The target was a cytokinin riboside 5'-monophosphate phosphoribohydrolase from Rhodospirillales. Its binding site lay along one face of a surface helix and extended onto neighbouring helices and loops. The binder was a 75-residue miniprotein that presented two helices to this surface. All structures and binding effects described here are computed estimates that would need testing by experiment.

Target sequence: MNINYLCVFCGASQGNNSVFRAAAVSLGSELAKNQIQLIYGGGSSGLMGFLANSVLESGGKVTGVIPQHLKDRELSHRGLTKLEVVDNMHQRKERMFELADGIVVLPGGVGTLEESLEIITWKQLGLHKKPIIFLNIMGYWEDFYNLIKGTVEQGFASEQTQNLYISIDTPDRLIPTLENL

Starting binder sequence: QRRRSKRRARRQLIYRLEYGLELIVSKLEKKIKKAGGNGKDKEKLRQKIENIKEEYQEIIRDLKKEDERDEDDDQ

Backbone model:
Amino acid sequence: MNINYLCVFCGASQGNNSVFRAAAVSLGSELAKNQIQLIYGGGSSGLMGFLANSVLESGGKVTGVIPQHLKDRELSHRGLTKLEVVDNMHQRKERMFELADGIVVLPGGVGTLEESLEIITWKQLGLHKKPIIFLNIMGYWEDFYNLIKGTVEQGFASEQTQNLYISIDTPDRLIPTLENL
Amino acid sequence: QRRRSKRRARRQLIYRLEYGLELIVSKLEKKIKKAGGNGKDKEKLRQKIENIKEEYQEIIRDLKKEDERDEDDDQ
Repeated sequence: MNINYLCVFCGASQGNNSVFRAAAVSLGSELAKNQIQLIYGGGSSGLMGFLANSVLESGGKVTGVIPQHLKDRELSHRGLTKLEVVDNMHQRKERMFELADGIVVLPGGVGTLEESLEIITWKQLGLHKKPIIFLNIMGYWEDFYNLIKGTVEQGFASEQTQNLYISIDTPDRLIPTLENL
Repeated sequence: QRRRSKRRARRQLIYRLEYGLELIVSKLEKKIKKAGGNGKDKEKLRQKIENIKEEYQEIIRDLKKEDERDEDDDQ
């Protein structure tokens, strides 16, 4: 499977632990080293900024996708390889997915959760086969995994639902995981 | 077991950041050598190197503090 573009969902803040920033920087370096282009939301704050800067500083390429109303508020990253402006948040998510060969999820808040659940739902419905990889730094995503497990245990989802995504603990596990698909 | 896994993850991140920083600096220093006689361009590149070093070193220092804290808690 050829992976040339990875979409990353992540927080607009940096969180309260240096490990989150370190994971974002390490992921960006890993993408650039392996000539994988970053697709992301186009913002400059929090983990988005650390991730995009790391890819660029490491010699890689970054495409951001930002809705017009956030660009009008001057929230976009100014140094990207390419910035695509779309009309709204729905088009942003569709375009990011369309451009990507797979999805990686860094820590983030409800927006990151919403983006992740939408892509998981699309995969559950058979609308795509792209890999979805959660970067479970310091166990950040364990509560999410337990929520999904609960939906299976209570009969709202099949056991196959937990196979729609993959968990890795550190960014260096990304490339081996993708190669093993 | 979780605590050992967390320390292993942090130490791997420290290693990757240190190595990544070396690669970035090496590339930028090659650009300085190729810039010729344009002193403004060379100085911009040197400042860029220092800014990136500080950014990486700040993250690495914070990771090492967290690693030391966990080691003390294990005692």

The first mutant carried L63->K, in the binder's second helix, where the leucine had rested against target S18, V19 and A22. The mutation was predicted to weaken binding greatly, and the starting design remained the running best. The mutant could not be placed reliably on the target. Lysine probably brought a charge onto a largely nonpolar patch that offered no compensation for its lost water.

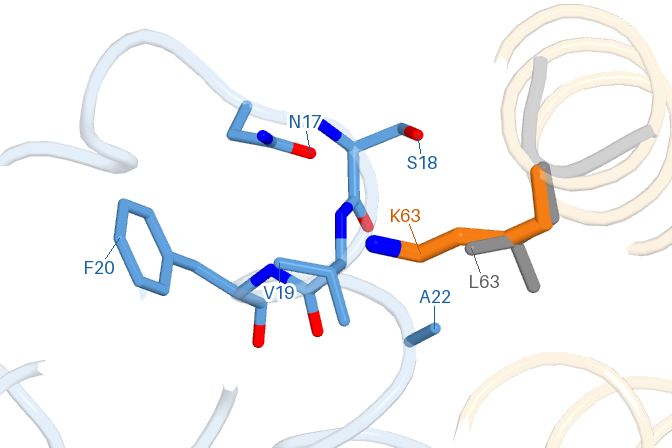
L63->K laid onto the earlier design's pose near target S18, V19 and A22, with the old side chain gray, the new one orange and target residues blue. Each close-up shows one of several predicted models, with close polar atoms joined by dashes; the text goes by what most predictions agree on, which may be fewer bonds.

L13->I altered a leucine in the binder's first helix that touched target A22 and P171. With this mutation, the binder was expected to surpass the running best by a wide margin. Isoleucine kept both partners and added T170. Elsewhere, binder R16 met target D172 and binder Y19 and L23 met target K33, while the salt bridge from binder D62 to target R21 was lost. Branching nearer the backbone may have fitted this spot better and reseated the helix. The mutant became the running best.

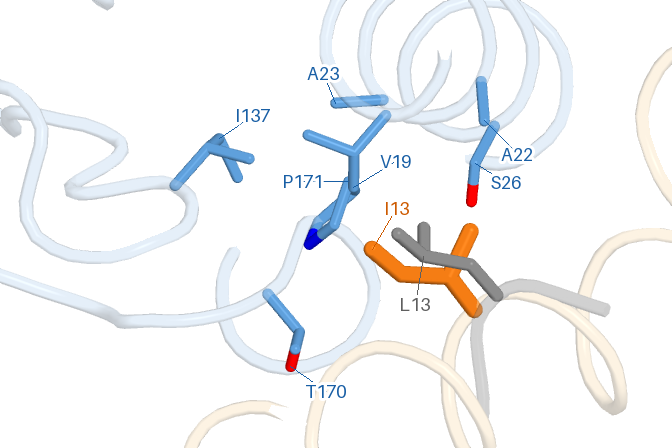
L13->I beside target A22, T170 and P171.

I13->M replaced the new isoleucine, which lay against target A22, T170 and P171. The computed verdict was a severely impaired binder, and isoleucine was kept. No dependable bound arrangement emerged. Methionine is also hydrophobic, so its longer, unbranched and more flexible shape was the likely difficulty.

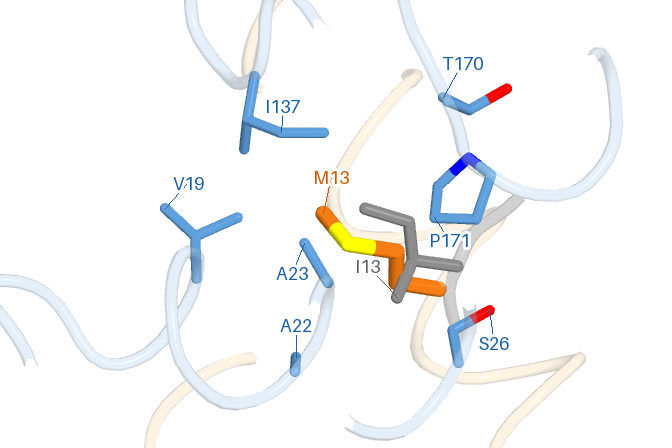
I13->M beside target A22, T170 and P171.

L63->Y returned to the second-helix leucine, now in contact with target V19 and A22. The prediction was that binding would be much weaker. The mutant's position on the target was uncertain, and a tyrosine ring may have been too bulky there. Together with the lysine result, this suggested a preference for a medium-sized aliphatic side chain.

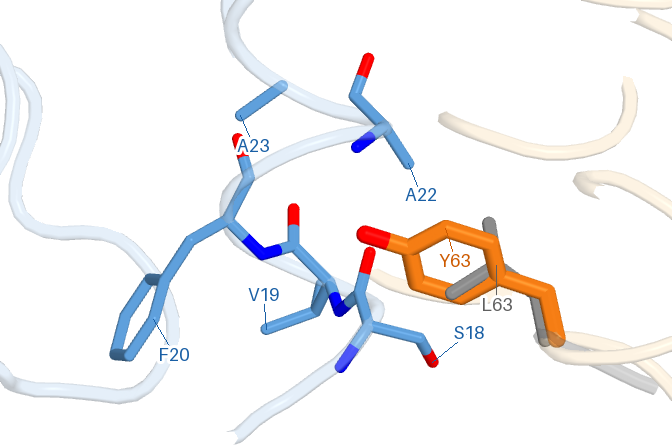
L63->Y laid onto the earlier design's pose near target S18, V19 and A22.

I24->V/I52->L changed an isoleucine in each binder helix. I24 had touched target E57 and S58, and I52 had touched E57. Given these mutations, the binder was expected to fall far short of the running best. No well-defined complex was obtained. Shortening one side chain and moving the branch of the other may have loosened the fit around E57, although this mutant could not separate their effects.

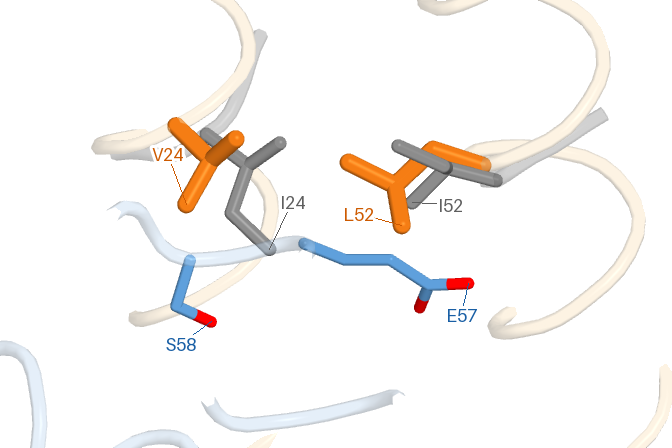
I24->V/I52->L beside target E57 and S58.

K6->H/E58->Y replaced a first-helix lysine lying against target M138 and a second-helix glutamate that formed a salt bridge with target R21. The predicted result was a roughly equivalent binder, and neither mutation was carried forward. Histidine still touched M138, and tyrosine lay against R21. An aromatic ring can pair well with arginine, which may have offset the missing salt bridge.

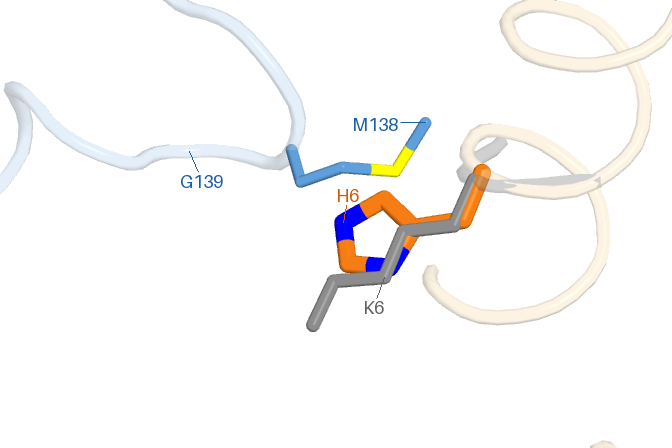
K6->H beside target M138 and G139.

I52->L was next made alone, at the isoleucine adjoining target E57. It was predicted to weaken binding, and I52 stayed. Leucine still reached E57, but binder Y19 lost contact with target K33, so the altered branching may have shifted the helices. The loss was smaller than in the double mutant, suggesting that shortening I24 had added to the cost there.

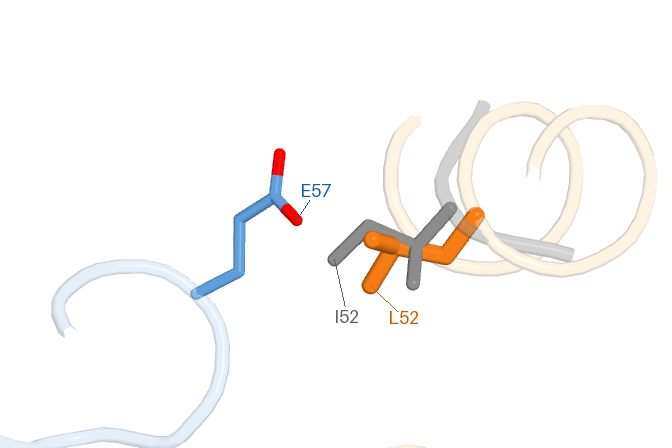
I52->L beside target E57.

R16->M removed a first-helix arginine that formed a salt bridge with target E30, touched D172 and sat close to the like charge of K33. The mutant was expected to bind about as well as the running best, which was retained. Methionine lay across target S26, E30, P171 and D172, while binder Q12 lost its hydrogen bond to D172 and I13 parted from T170. New packing and relief from repulsion plausibly balanced these losses and that of the salt bridge.

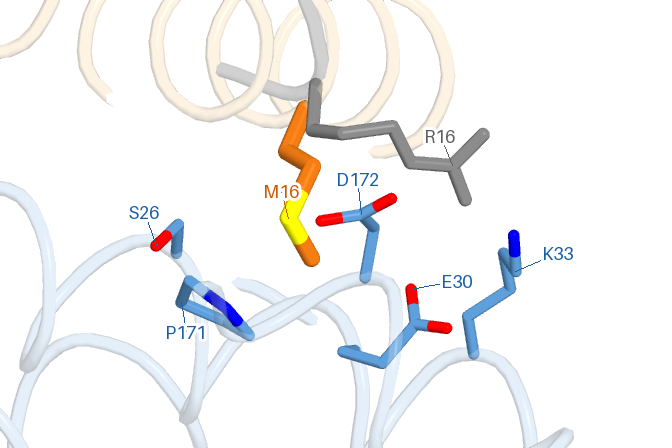
R16->M among target S26, E30, K33, P171 and D172.

D62->P changed a second-helix aspartate that only grazed target S18. The calculations indicated a greatly impaired binder. Proline likewise grazed S18 and binder L63 gained contact with it, but binder Y19 and L23 both left target K33. Proline lacks the backbone NH needed for helical hydrogen bonding, and a distortion may have spread across the interface.

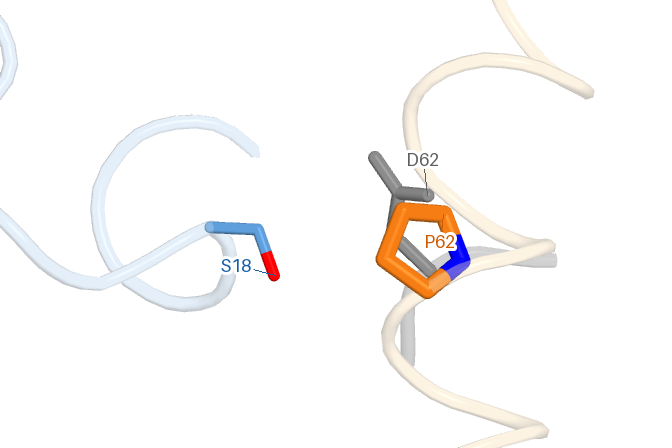
D62->P beside target S18.

D62->K reversed the charge of the same aspartate at the fringe of target S18. Binding was again predicted to drop sharply, and D62 was kept. No trustworthy placement was found. The faint S18 contact did not explain this, but the aspartate had paired with target R21 in the starting design. Its negative charge, which both replacements removed, may still have mattered.

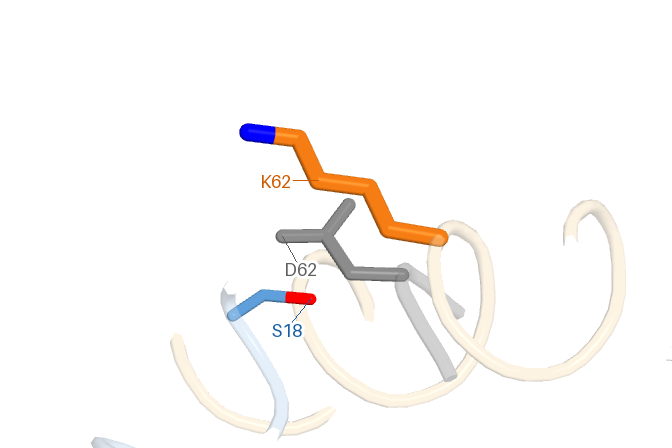
D62->K beside target S18.

R10->M/E55->D altered a first-helix arginine resting on target M138 and a second-helix glutamate close to the like charge of target E57. With both mutations, the binder was expected to trail the running best by far. Methionine kept the M138 contact, aspartate found no steady partner, and binder Y19 lost target K33. Aspartate's poorer helix propensity or the loss of arginine's charge could have contributed, but neither was isolated.

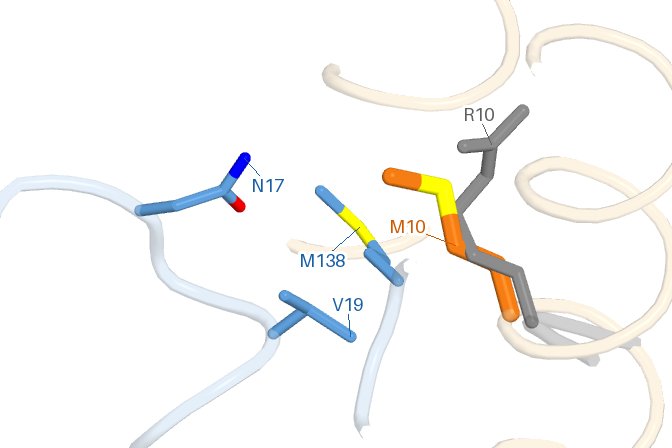
R10->M near target N17, V19 and M138.

I59->V shortened a second-helix isoleucine that lay on target R21, A22 and V25. The computed outcome was a much poorer binder, with no clear seat on the target. Valine kept the branching but lacked one methyl group, so isoleucine's full reach was probably needed to meet a residue as small as A22.

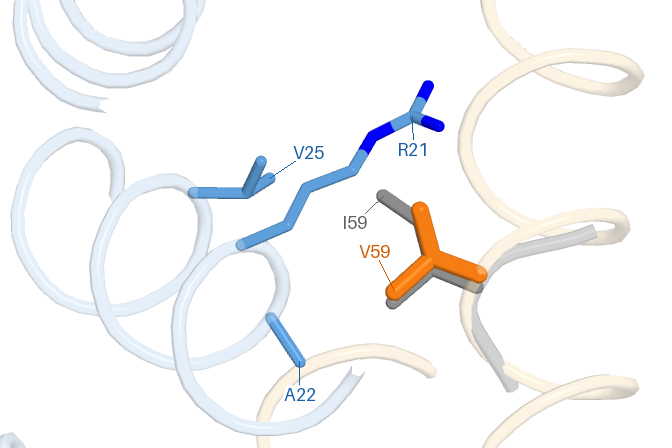
I59->V beside target R21, A22 and V25.

I24->K/I59->Y replaced the isoleucine against target E57 and S58 together with the one against R21, A22 and V25. The pair was predicted to weaken binding severely, and both isoleucines stayed. The bound arrangement could not be established, although lysine might in principle have paired with E57. Either the new charge or the bulky ring could have disrupted a close aliphatic fit.

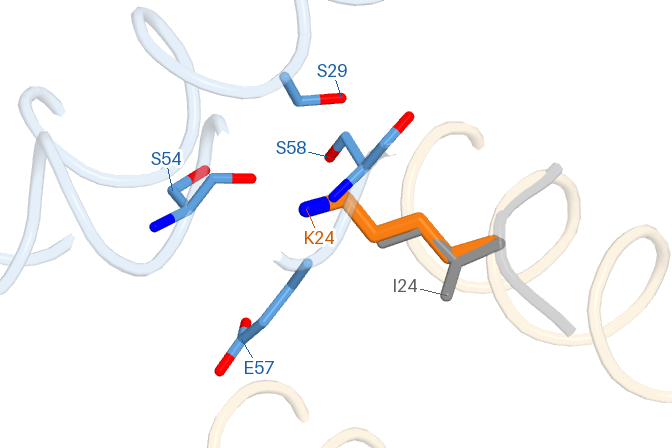
I24->K laid onto the earlier design's pose near target S29, S54, E57 and S58.

R16->N/K27->R changed two basic residues in the first helix. R16 had paired with target E30, touched D172 and lain near K33, whereas K27 had only brushed target S58. Given these mutations, the binder was expected to surpass the running best. Asparagine hydrogen-bonded to D172, and the new arginine to the backbone of E57. Binder Q12 gained contact with target T170 but lost its hydrogen bond to D172, and Y19 left K33. The new hydrogen bonds and the removal of a positive charge near K33 probably outweighed the lost salt bridge, though neither mutation could be credited alone. Both entered the running best.

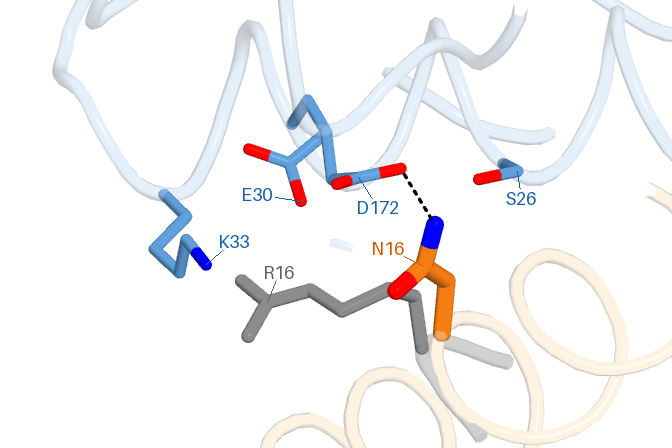
R16->N among target S26, E30, K33 and D172.

I13->F put an aromatic ring in place of the isoleucine against target A22, T170 and P171. The predicted verdict was a heavily impaired binder. Phenylalanine touched V19, A22, A23, S26 and P171, while binder D62 regained its salt bridge with target R21 and L63 reached S18. However, binder R10 left target M138, and Q12 left T170 and D172. The ring seemed to gain local contact by levering the helix away from its other partners.

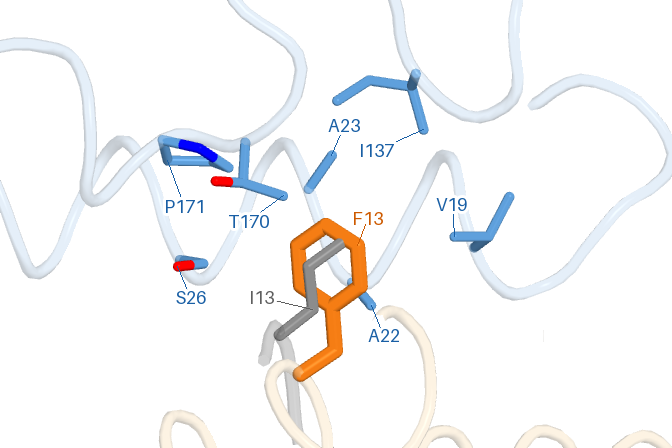
I13->F among target V19, A22, A23, S26, T170 and P171.

Y56->F removed the hydroxyl from a second-helix tyrosine that rested on target V25. The prediction was a large loss of binding, and the mutant's placement was unreliable. The nonpolar contact with V25 did not account for this. The hydroxyl may have suited the polar surroundings or supported the binder's own fold.

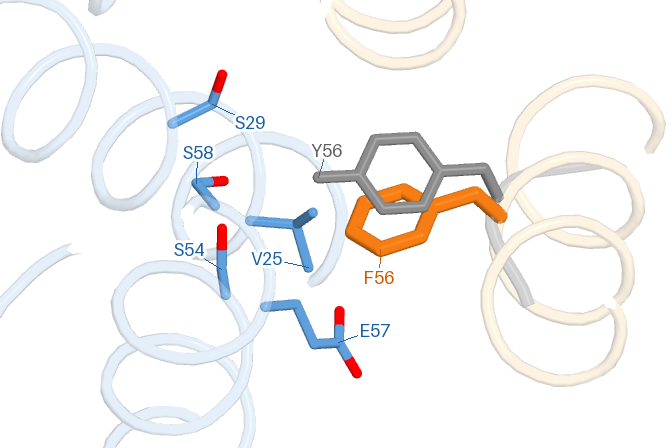
Y56->F laid onto the earlier design's pose near target V25, S29, S54, E57 and S58.

Q12->I/E66->M replaced a first-helix glutamine touching target T170 and D172 and a glutamate that just reached target S18. The mutant was expected to fall short of the running best. Isoleucine kept only T170, and methionine settled on S18. Binder E55 gained a salt bridge with target R21 and D62 closed on S18, but N16 lost its hydrogen bond and its packing with D172. Disengagement from D172 was a plausible cost, though it could not be assigned to either mutation.

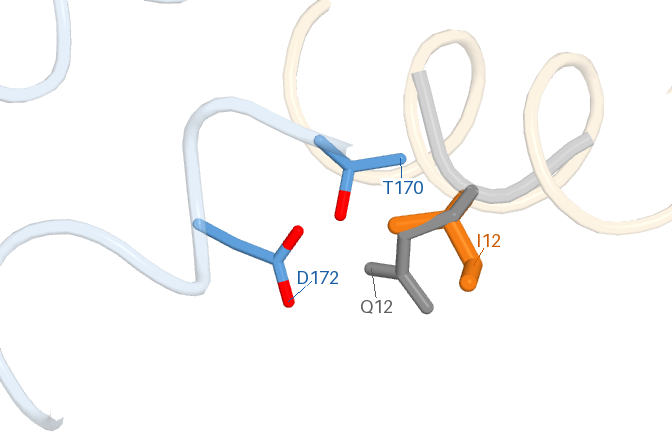
Q12->I beside target T170 and D172.

R10->W changed the arginine lying against target M138. The computed result was a far weaker binder, and arginine was kept. Tryptophan touched both M138 and V19, binder D62 made a backbone hydrogen bond with target S18, and E66 reached target N17. Meanwhile, binder Q12 lost T170 and I13 lost P171. The large ring may have displaced the first helix, and, as with methionine, the missing charge may also have counted.

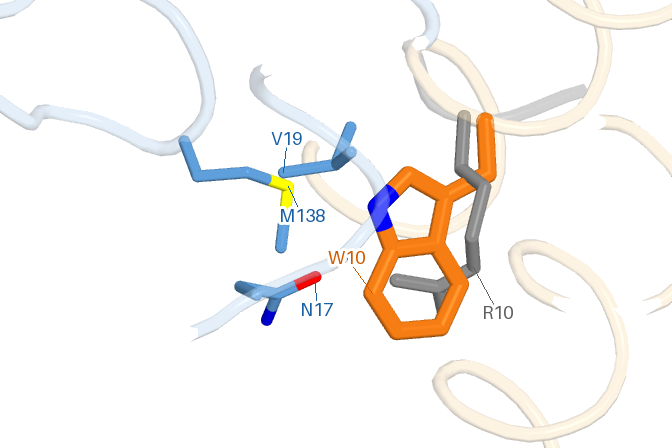
R10->W near target N17, V19 and M138.

The best design overall carried L13->I/R16->N/K27->R. It was predicted to bind far better than the starting design, and its interface was modelled with confidence.

Final binder sequence: QRRRSKRRARRQIIYNLEYGLELIVSRLEKKIKKAGGNGKDKEKLRQKIENIKEEYQEIIRDLKKEDERDEDDDQ

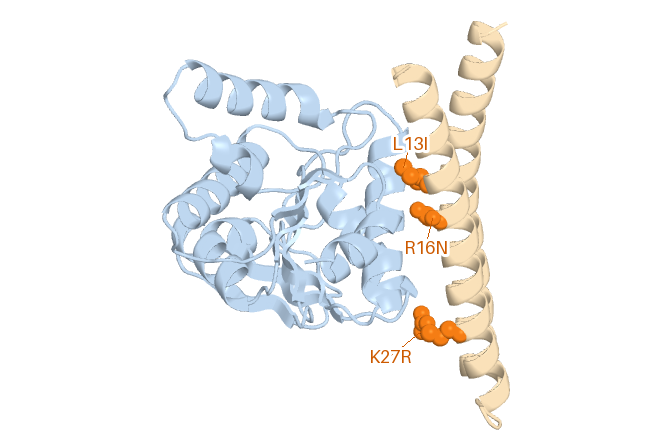
The final complex, with the target pale blue, the binder pale orange and the side chains that differ from the start shown as orange spheres.

For this target, the predictions favored closely fitted aliphatic side chains over V19, A22 and V25. Binder position 13 did best with isoleucine, spanning target A22, T170 and P171, position 59 with isoleucine and position 63 with leucine. Binder L17 also covered this face but was never varied, and position 56 favored tyrosine, hydroxyl included. Beside target E57 and S58, isoleucine was preferred at binder position 52 and probably at 24, which was changed only in pairs.

Around this core, the predictions favored hydrogen-bond donors, with binder N16 facing target D172 and R27 facing the backbone of E57, a benefit seen only for the two together. They also supported keeping binder R10 and D62, whereas positions 6, 16 and 58 showed some tolerance. The changes to avoid were aromatic bulk at 10, 13 or 63, methionine at 13, lysine at 62 or 63, proline at 62 and a shorter side chain at 59. Extra local contact brought no predicted benefit when the first helix lost its hold around target T170, P171 and D172.